Nanobody design against a bacterial acylphosphatase

Target sequence: MEDNTKIKVIISGRVQGVFYRAHTKDEADRLDIKGYVKNLPNGCVEAVFQGQAKAVSQMTDWCRKGPGAARVDHVLAEKIKKLSEYKDFEIRY

Starting nanobody (numbered sequentially along the chain): QVQLVESGGGSVQAGGSLRLSCAASGYTDSTYMTAWFRQAPGKGDERVAVIFPADGYTNYADSVKGRFTISQDNAKNTVYLQMNSLKPEDTALYYCASWNLIPEDGTFDNWGQGTQVTVSS

This is the structural model for those sequences.
Amino acid sequence: MEDNTKIKVIISGRVQGVFYRAHTKDEADRLDIKGYVKNLPNGCVEAVFQGQAKAVSQMTDWCRKGPGAARVDHVLAEKIKKLSEYKDFEIRY
Amino acid sequence: QVQLVESGGGSVQAGGSLRLSCAASGYTDSTYMTAWFRQAPGKGDERVAVIFPADGYTNYADSVKGRFTISQDNAKNTVYLQMNSLKPEDTALYYCASWNLIPEDGTFDNWGQGTQVTVSS
Repeated sequence: MEDNTKIKVIISGRVQGVFYRAHTKDEADRLDIKGYVKNLPNGCVEAVFQGQAKAVSQMTDWCRKGPGAARVDHVLAEKIKKLSEYKDFEIRY
Repeated sequence: QVQLVESGGGSVQAGGSLRLSCAASGYTDSTYMTAWFRQAPGKGDERVAVIFPADGYTNYADSVKGRFTISQDNAKNTVYLQMNSLKPEDTALYYCASWNLIPEDGTFDNWGQGTQVTVSS
């Protein structure tokens, strides 16, 4: 039996302008994660990760590191009650 | 809807202290981040402190580390900025902002109007 979950993450730090979203999409696609990633006006990055619980955990761990140009100060992760299904992983603007 | 009201600003001599309050009203249990900003005359905005209510994480601008402390009272929906060892360069309009999660996806923001802090030498 597969455990599927959906979480929202807020990533704080020097995380915009460092290709964070592009690298997040690459990693999400590698892990078969659906959802999105977008820059927020407050300087944070917001993402939603939907997939197998193990894959979502690995994706969240990756976010704490990010790409080499990023400095990740904090990652807040919260489970989402499911209202919709994502069919791919997209960069939102 | 969330409304933010700052209080506690005023005039103080260098070396003094002030405590600012950012009181939130309305639906606030989805707030994921609250921050204090300041705008000095002729300068851009500076984010001086941030707090994540859910896990208590805080961070500070280098210019205020060791002197300013952000904190919260979860029961009163209020975030505080304790400002110690104030310097004339801390003179600014101080305002708070908060960000909330939307249940499906997305976020929204709220901004206060600000409270003036003036530090004289």

All structures and binding changes described here are computed, and none has been checked by experiment.

1. The sequence containing Asn59→Arg + Asp105→Ile is predicted to bind far more loosely than the starting design, which remains the baseline. In CDR3, Asp105 rests against target Tyr36, hydrogen-bonds to Tyr86 and forms a salt bridge with Arg92, while Asn59 in CDR2 only grazes target Asp73. The mutant has no reliable binding pose. Isoleucine cannot make aspartate's polar bonds, a likely cost, although the two replacements are not tested separately.

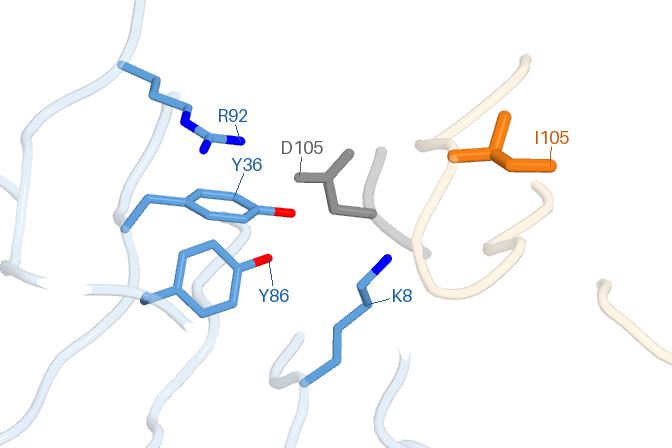
Asp105→Ile laid onto the baseline pose near target Lys8, Tyr36, Tyr86 and Arg92, with the old side chain gray, the new one orange and target residues blue. Only one of the repeated predictions is pictured each time, with dashes for its possible hydrogen bonds; some don't hold up in repeat predictions, and the text doesn't count them.

2. Given Leu101→Val + Ile102→Leu, the mutant is expected to roughly equal the baseline, and it is not kept. At CDR3 position 101, the shorter valine still touches target Lys8 but no longer Ile10. Leu102 preserves a hydrogen bond to Lys8 made through its backbone, while binder Gly106 loses its backbone bonds to target Lys8 and Glu46. The loop appears to tolerate these small aliphatic exchanges.

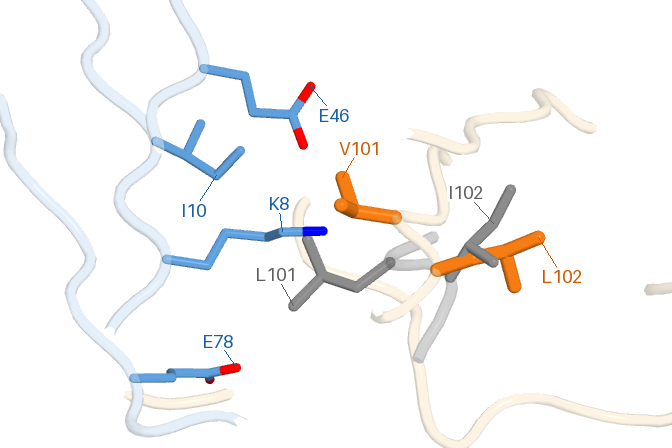
Leu101→Val + Ile102→Leu with target Lys8, Ile10, Glu46 and Glu78.

3. The binder is changed by Asp55→Ser, and severely impaired binding is predicted. Asp55 in CDR2 hydrogen-bonds to His74 on a target strand; with serine, the model finds no dependable pose. A shorter, uncharged side chain may be a poor substitute for the carboxylate as a partner for histidine. Asp55 stays.

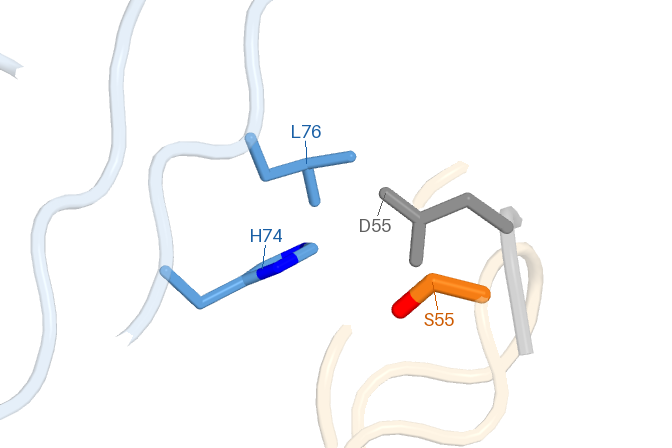
Asp55→Ser beside target His74 and Leu76.

4. The computed effect of Ile102→Leu alone is about neutral, so the baseline stands. This CDR3 position gives up its backbone bond to target Lys8 and now only brushes it. In CDR2, Phe52 loses contact with target Ser12, and Tyr57 loses its bond to the backbone of target Asp73. The unchanged outcome suggests that these particular contacts are dispensable.

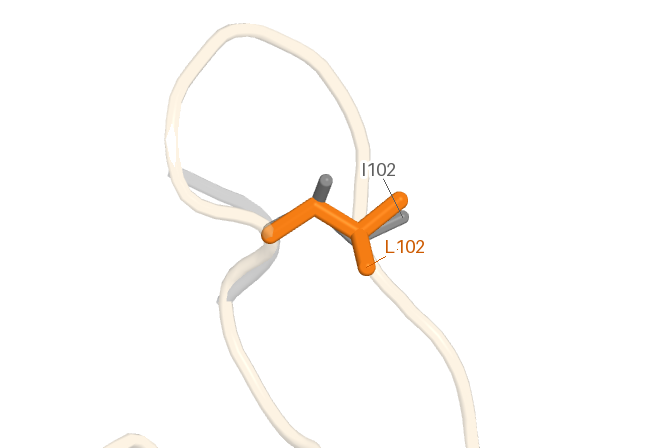
Ile102→Leu, with no target residue near enough to be drawn.

5. The sequence containing Tyr57→Phe is predicted to bind about as tightly as the baseline and is not adopted. Removing the hydroxyl ends the hydrogen bond to the backbone of target Asp73, but the ring lies against both Asp73 and His74. Binder Glu104 also gains a bond to target Ser84. The hydroxyl seems optional when the ring's packing is preserved.

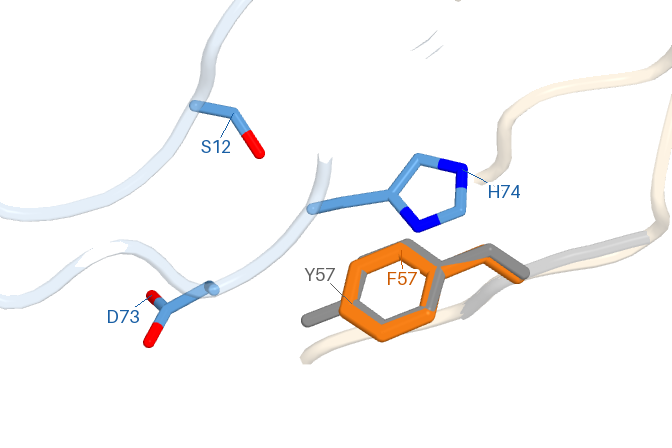
Tyr57→Phe with target Ser12, Asp73 and His74.

6. Given Asp55→Tyr, the mutant is expected to fall far short of the baseline. A bulky, neutral ring replaces the small acid bonded to target His74, and no credible pose emerges. Since serine also fares badly, bulk is unlikely to be the whole explanation. The baseline is unchanged.

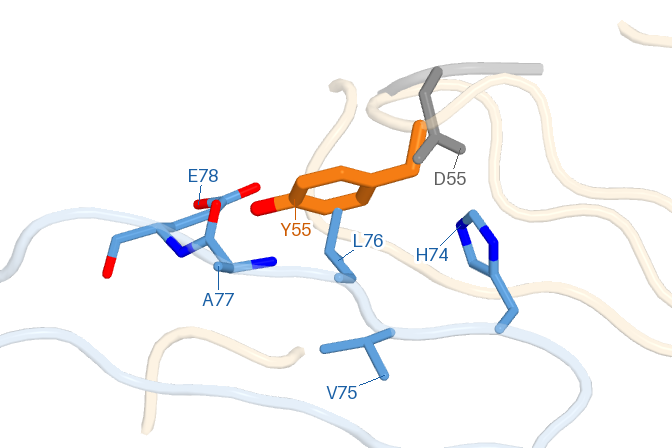
Asp55→Tyr laid onto the baseline pose beside target residues His74 through Glu78.

7. The binder is changed by Met33→Leu + Trp99→Ser + Asp105→Leu, and the modelled result is a large impairment. In the baseline, Met33 of CDR1 lies against target Asn42 and Cys44, and Trp99 of CDR3 also covers Asn42. The mutant, which has no settled pose, removes a large ring and the acid paired with target Arg92 at once. The cost cannot be assigned to one replacement, and none is kept.

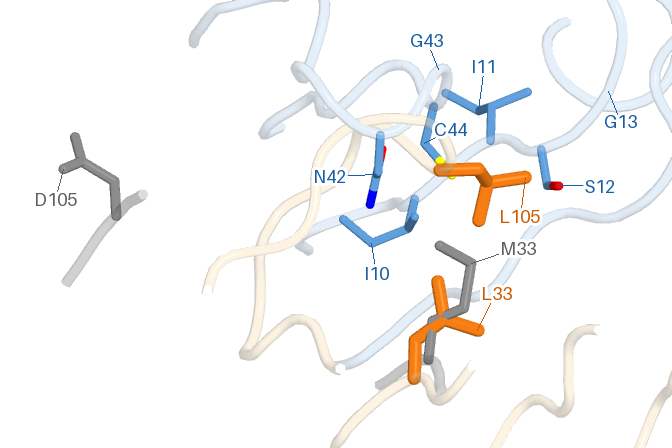
Met33→Leu + Asp105→Leu laid onto the baseline pose, with target residues including Ile10, Ser12, Asn42 and Cys44.

8. The predicted effect of Asp55→Glu is strongly negative. Glutamate keeps the charge and adds just one methylene, yet the model cannot place the binder reliably. Together with the serine and tyrosine mutants, this suggests that the position facing target His74 needs a carboxylate at aspartate's particular reach. Asp55 is retained.

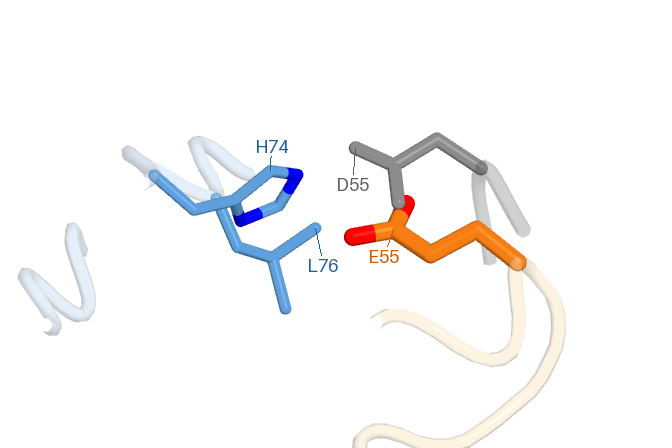
Asp55→Glu near target His74 and Leu76.

9. The sequence containing Tyr57→His + Pro103→Leu + Gly106→Asn is predicted to bind much more loosely and is dropped. It lacks a convincing pose. In the baseline, Tyr57 meets target Asp73 and His74, Pro103 skims target Ile80, and the backbone of Gly106 bonds to target Lys8, Tyr36 and Glu46. A side chain at 106 could crowd this close approach of CDR3, but the other replacements may also contribute.

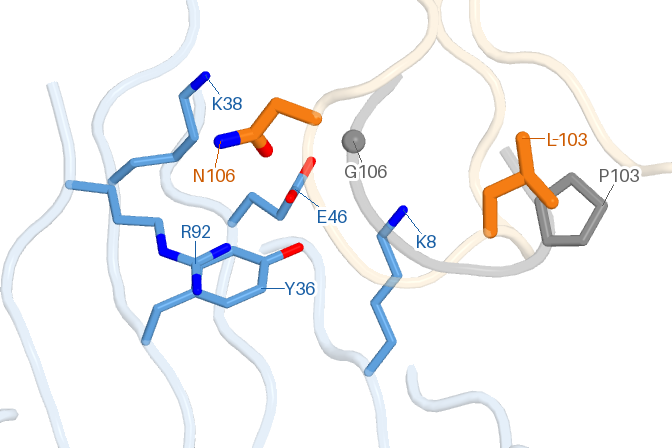
Pro103→Leu + Gly106→Asn with target Lys8, Tyr36, Lys38, Glu46 and Arg92.

10. Given Phe52→Met + Tyr57→Arg, the mutant is expected to bind far less well than the baseline, which stays. Phe52 in CDR2 spans target Ser12, His74 and Leu76, and Tyr57 also leans on His74. With flexible chains replacing both rings, no trustworthy pose is found. This patch of the target's sheet may prefer flat, rigid partners, though the share of each replacement is unknown.

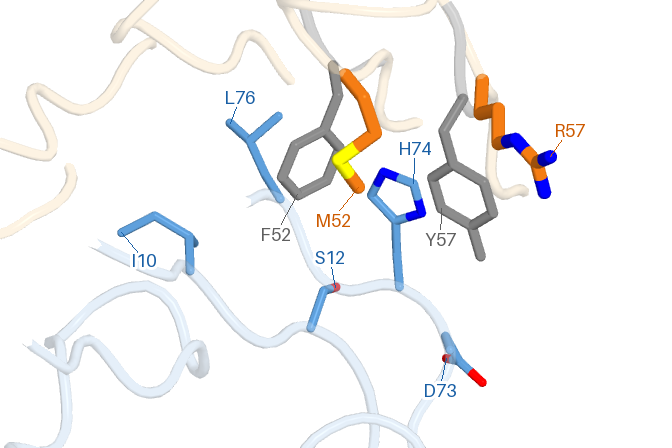
Phe52→Met + Tyr57→Arg laid onto the baseline pose near target Ile10, Ser12, Asp73, His74 and Leu76.

11. The binder is changed by Leu101→Phe + Pro103→Thr, with a steep loss of predicted binding. Leu101 fits against target Lys8 and Ile10, whereas Pro103 hardly reaches target Ile80. The mutant has no well-defined pose and is set aside. Phenylalanine may be too large for a site that accepts leucine and valine, or threonine may disturb the loop.

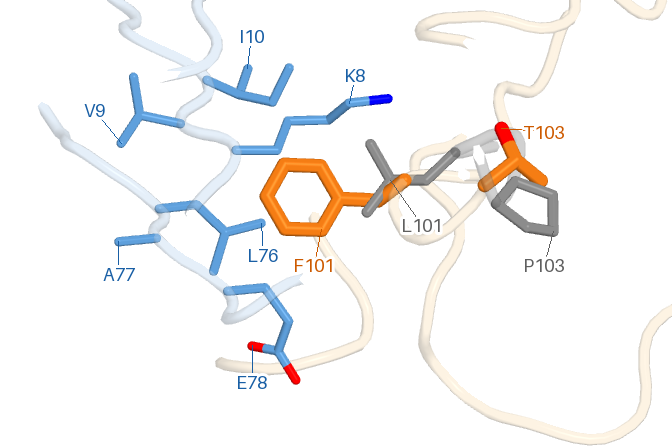
Leu101→Phe + Pro103→Thr with target residues including Lys8, Ile10, Leu76 and Glu78.

12. The computed effect of Phe52→Tyr is sharply negative. The ring that contacts target Ser12, His74 and Leu76 gains only a hydroxyl, but the complex no longer has a reliable pose. The site probably lacks either room or a bonding partner for that polar group. Phe52 stays.

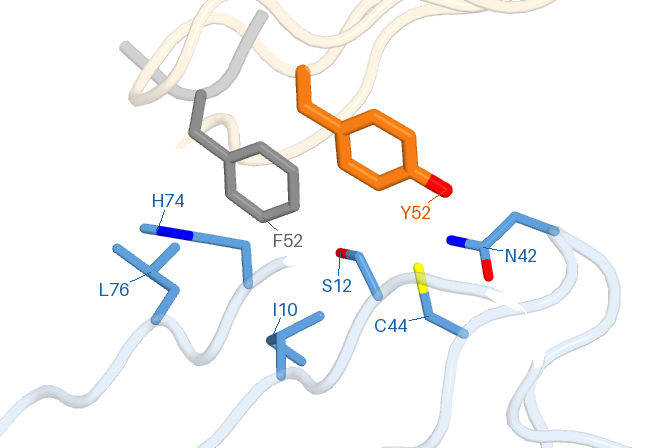
Phe52→Tyr among target Ile10, Ser12, Asn42, Cys44, His74 and Leu76.

13. The sequence containing Ala54→Arg + Ile102→Leu is predicted to bind more tightly and becomes the baseline. Ala54 in CDR2 scarcely reaches target Leu76 and Glu78, whereas the long, positive arginine forms a salt bridge with Glu78. Leu102 loses the backbone bond to target Lys8 and has no lasting contact. Because Ile102→Leu alone is neutral in mutant 4, the arginine is the likely source of the gain.

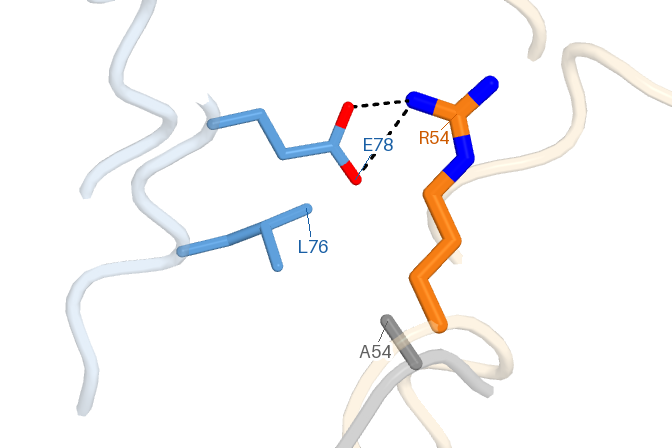
Ala54→Arg with target Leu76 and Glu78.

14. Given Tyr32→Trp + Arg54→Leu, the mutant is expected to fall short of the new baseline and is not kept. In CDR1, Trp32 maintains contact with target Ile10 and adds Leu40 and Leu76, but loses tyrosine's hydrogen bond to Asn42. Leu54 rests on target Leu76 and Glu78 with no salt bridge, and binder Phe52 leaves target Ser12. The added nonpolar contact apparently fails to repay these losses.

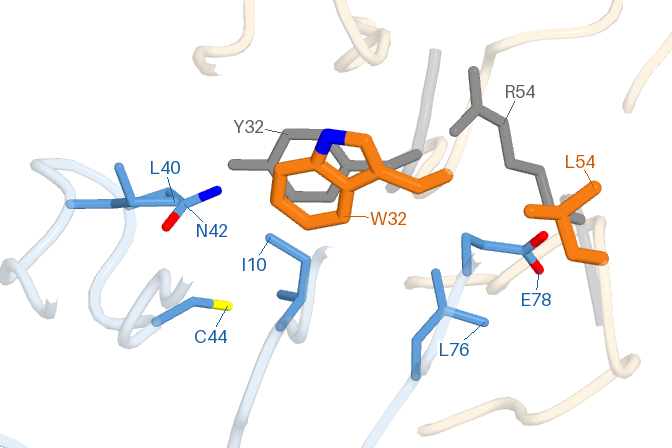
Tyr32→Trp + Arg54→Leu with target Ile10, Leu40, Asn42, Cys44, Leu76 and Glu78.

15. The binder is changed by Val50→Leu + Leu101→Val + Phe108→Asn, and enhanced binding is predicted. In CDR2, Leu50 reaches target Asn42, which valine does not. Val101 trades target Lys8 for Leu76 while keeping Ile10, a nonpolar setting that suits it. Neither residue at CDR3 position 108 makes steady contact. Nearby, binder Met33 moves from target Asn42 and Cys44 to Ile10, which binder Tyr32 leaves, and framework Phe37 meets target Pro41 and Asn42. This repacking may explain the gain, but no single replacement can be credited. All three enter the baseline.

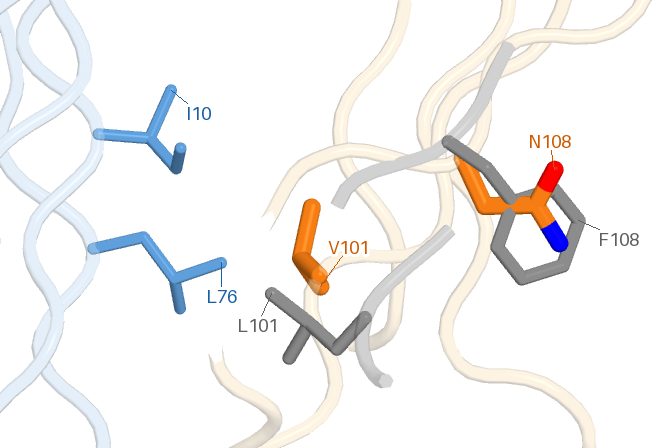
Leu101→Val + Phe108→Asn, with the previous binder laid onto the new pose, and target Ile10 and Leu76.

16. The predicted effect of Asp55→Gly + Tyr57→Arg is strongly negative, so the baseline holds. Both original residues engage target His74, one by a hydrogen bond and the other through its ring, and the mutant yields no dependable pose. Given the earlier results at 55, losing the aspartate could be enough to explain this.

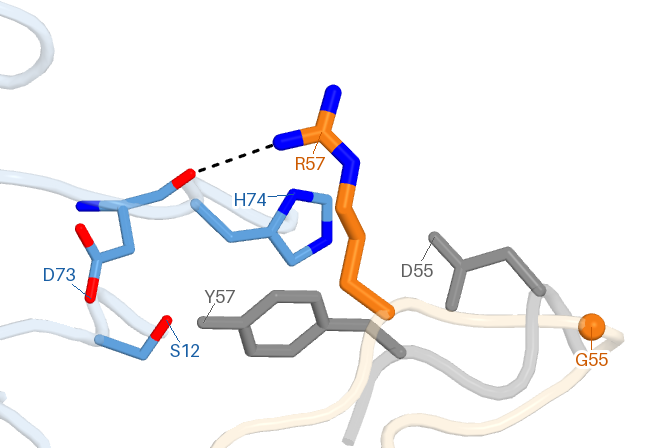
Asp55→Gly + Tyr57→Arg near target Ser12, Asp73 and His74.

17. The sequence containing Pro103→Ala is predicted to bind more tightly and becomes the baseline. Pro103 has no steady contact, whereas the backbone of Ala103 hydrogen-bonds to target Lys8. Binder Trp99 gains contact with target Leu40, and binder Glu104 bonds to target Tyr86. In exchange, binder Gly106 loses its bonds to target Lys8 and Tyr36, and binder Thr107 its bond to target Glu46. Removing proline's ring frees the backbone, plausibly letting CDR3 settle into a better fit.

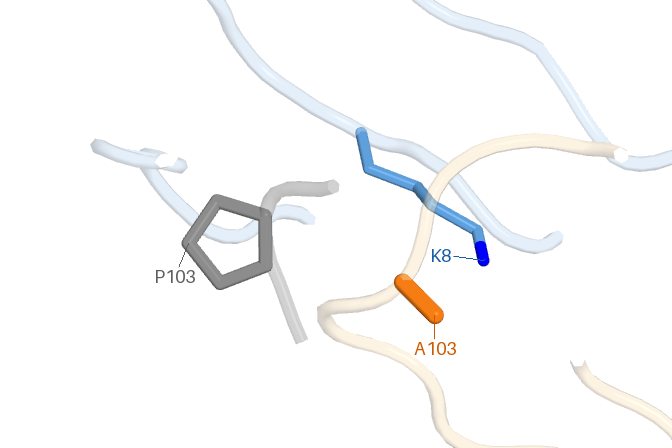
Pro103→Ala beside target Lys8, with the previous binder laid onto the new pose.

18. Given Phe52→Leu + Pro53→Thr + Asp105→Arg, the mutant is expected to fall far below the baseline and is discarded. The pose shifts. Phe52 covers target Ile10, Ser12, Cys44, His74 and Leu76, but leucine keeps only Leu76, and Thr53 loses proline's contact with that residue. Asp105 bonds to target Tyr36 through its backbone and forms salt bridges with Lys38 and Arg92; arginine, probably repelled by those charges, holds none of them. Binder Val101, Ala103 and Glu104 also lose contacts, and new ones from Tyr57 and Thr107 do not appear to compensate.

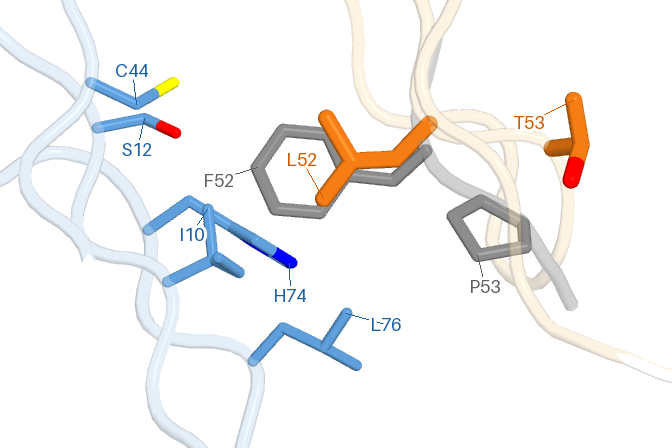
Phe52→Leu + Pro53→Thr with target Ile10, Ser12, Cys44, His74 and Leu76.

The best design is mutant 17, predicted to bind far better than the start. It carries Val50→Leu + Ala54→Arg + Leu101→Val + Ile102→Leu + Pro103→Ala + Phe108→Asn.

Final sequence: QVQLVESGGGSVQAGGSLRLSCAASGYTDSTYMTAWFRQAPGKGDERVALIFPRDGYTNYADSVKGRFTISQDNAKNTVYLQMNSLKPEDTALYYCASWNVLAEDGTNDNWGQGTQVTVSS

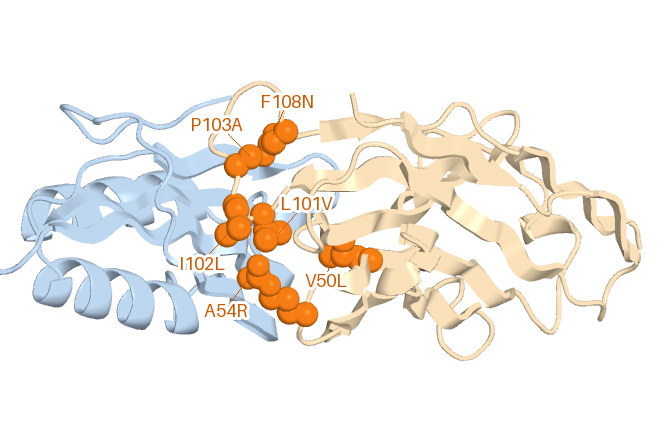
The final complex, with the target pale blue, the binder pale orange and side chains that differ from the start as orange spheres.

Against this target, the predictions favor a nonpolar center with matched charges around it. Binder Phe52 and the aliphatic Val101 cover target Ile10 and Leu76, with support from Met33 and Pro53. Binder Leu50, Trp99 and framework Phe37 and Arg47 gather around the target's Pro41–Asn42 loop. Target His74 is best served by aspartate at 55 and a ring at 57, either tyrosine or phenylalanine.

At the edges, the favored pairs are binder Arg54 with target Glu78, Glu104 with target Lys6, and Asp105 with target Lys38 and Arg92. Alanine at 103 is preferred to proline and offers its backbone to target Lys8, while binder Asn108 bonds to target Glu46 in the final model.

The clearest things to avoid are replacing Asp55, even with glutamate, and adding a hydroxyl to Phe52. Removing the acid at 105, placing arginine at 57, enlarging 101 or 106, and putting leucine at 54 also accompany weaker predicted binding, but only in combination with other replacements, so those cautions are less certain.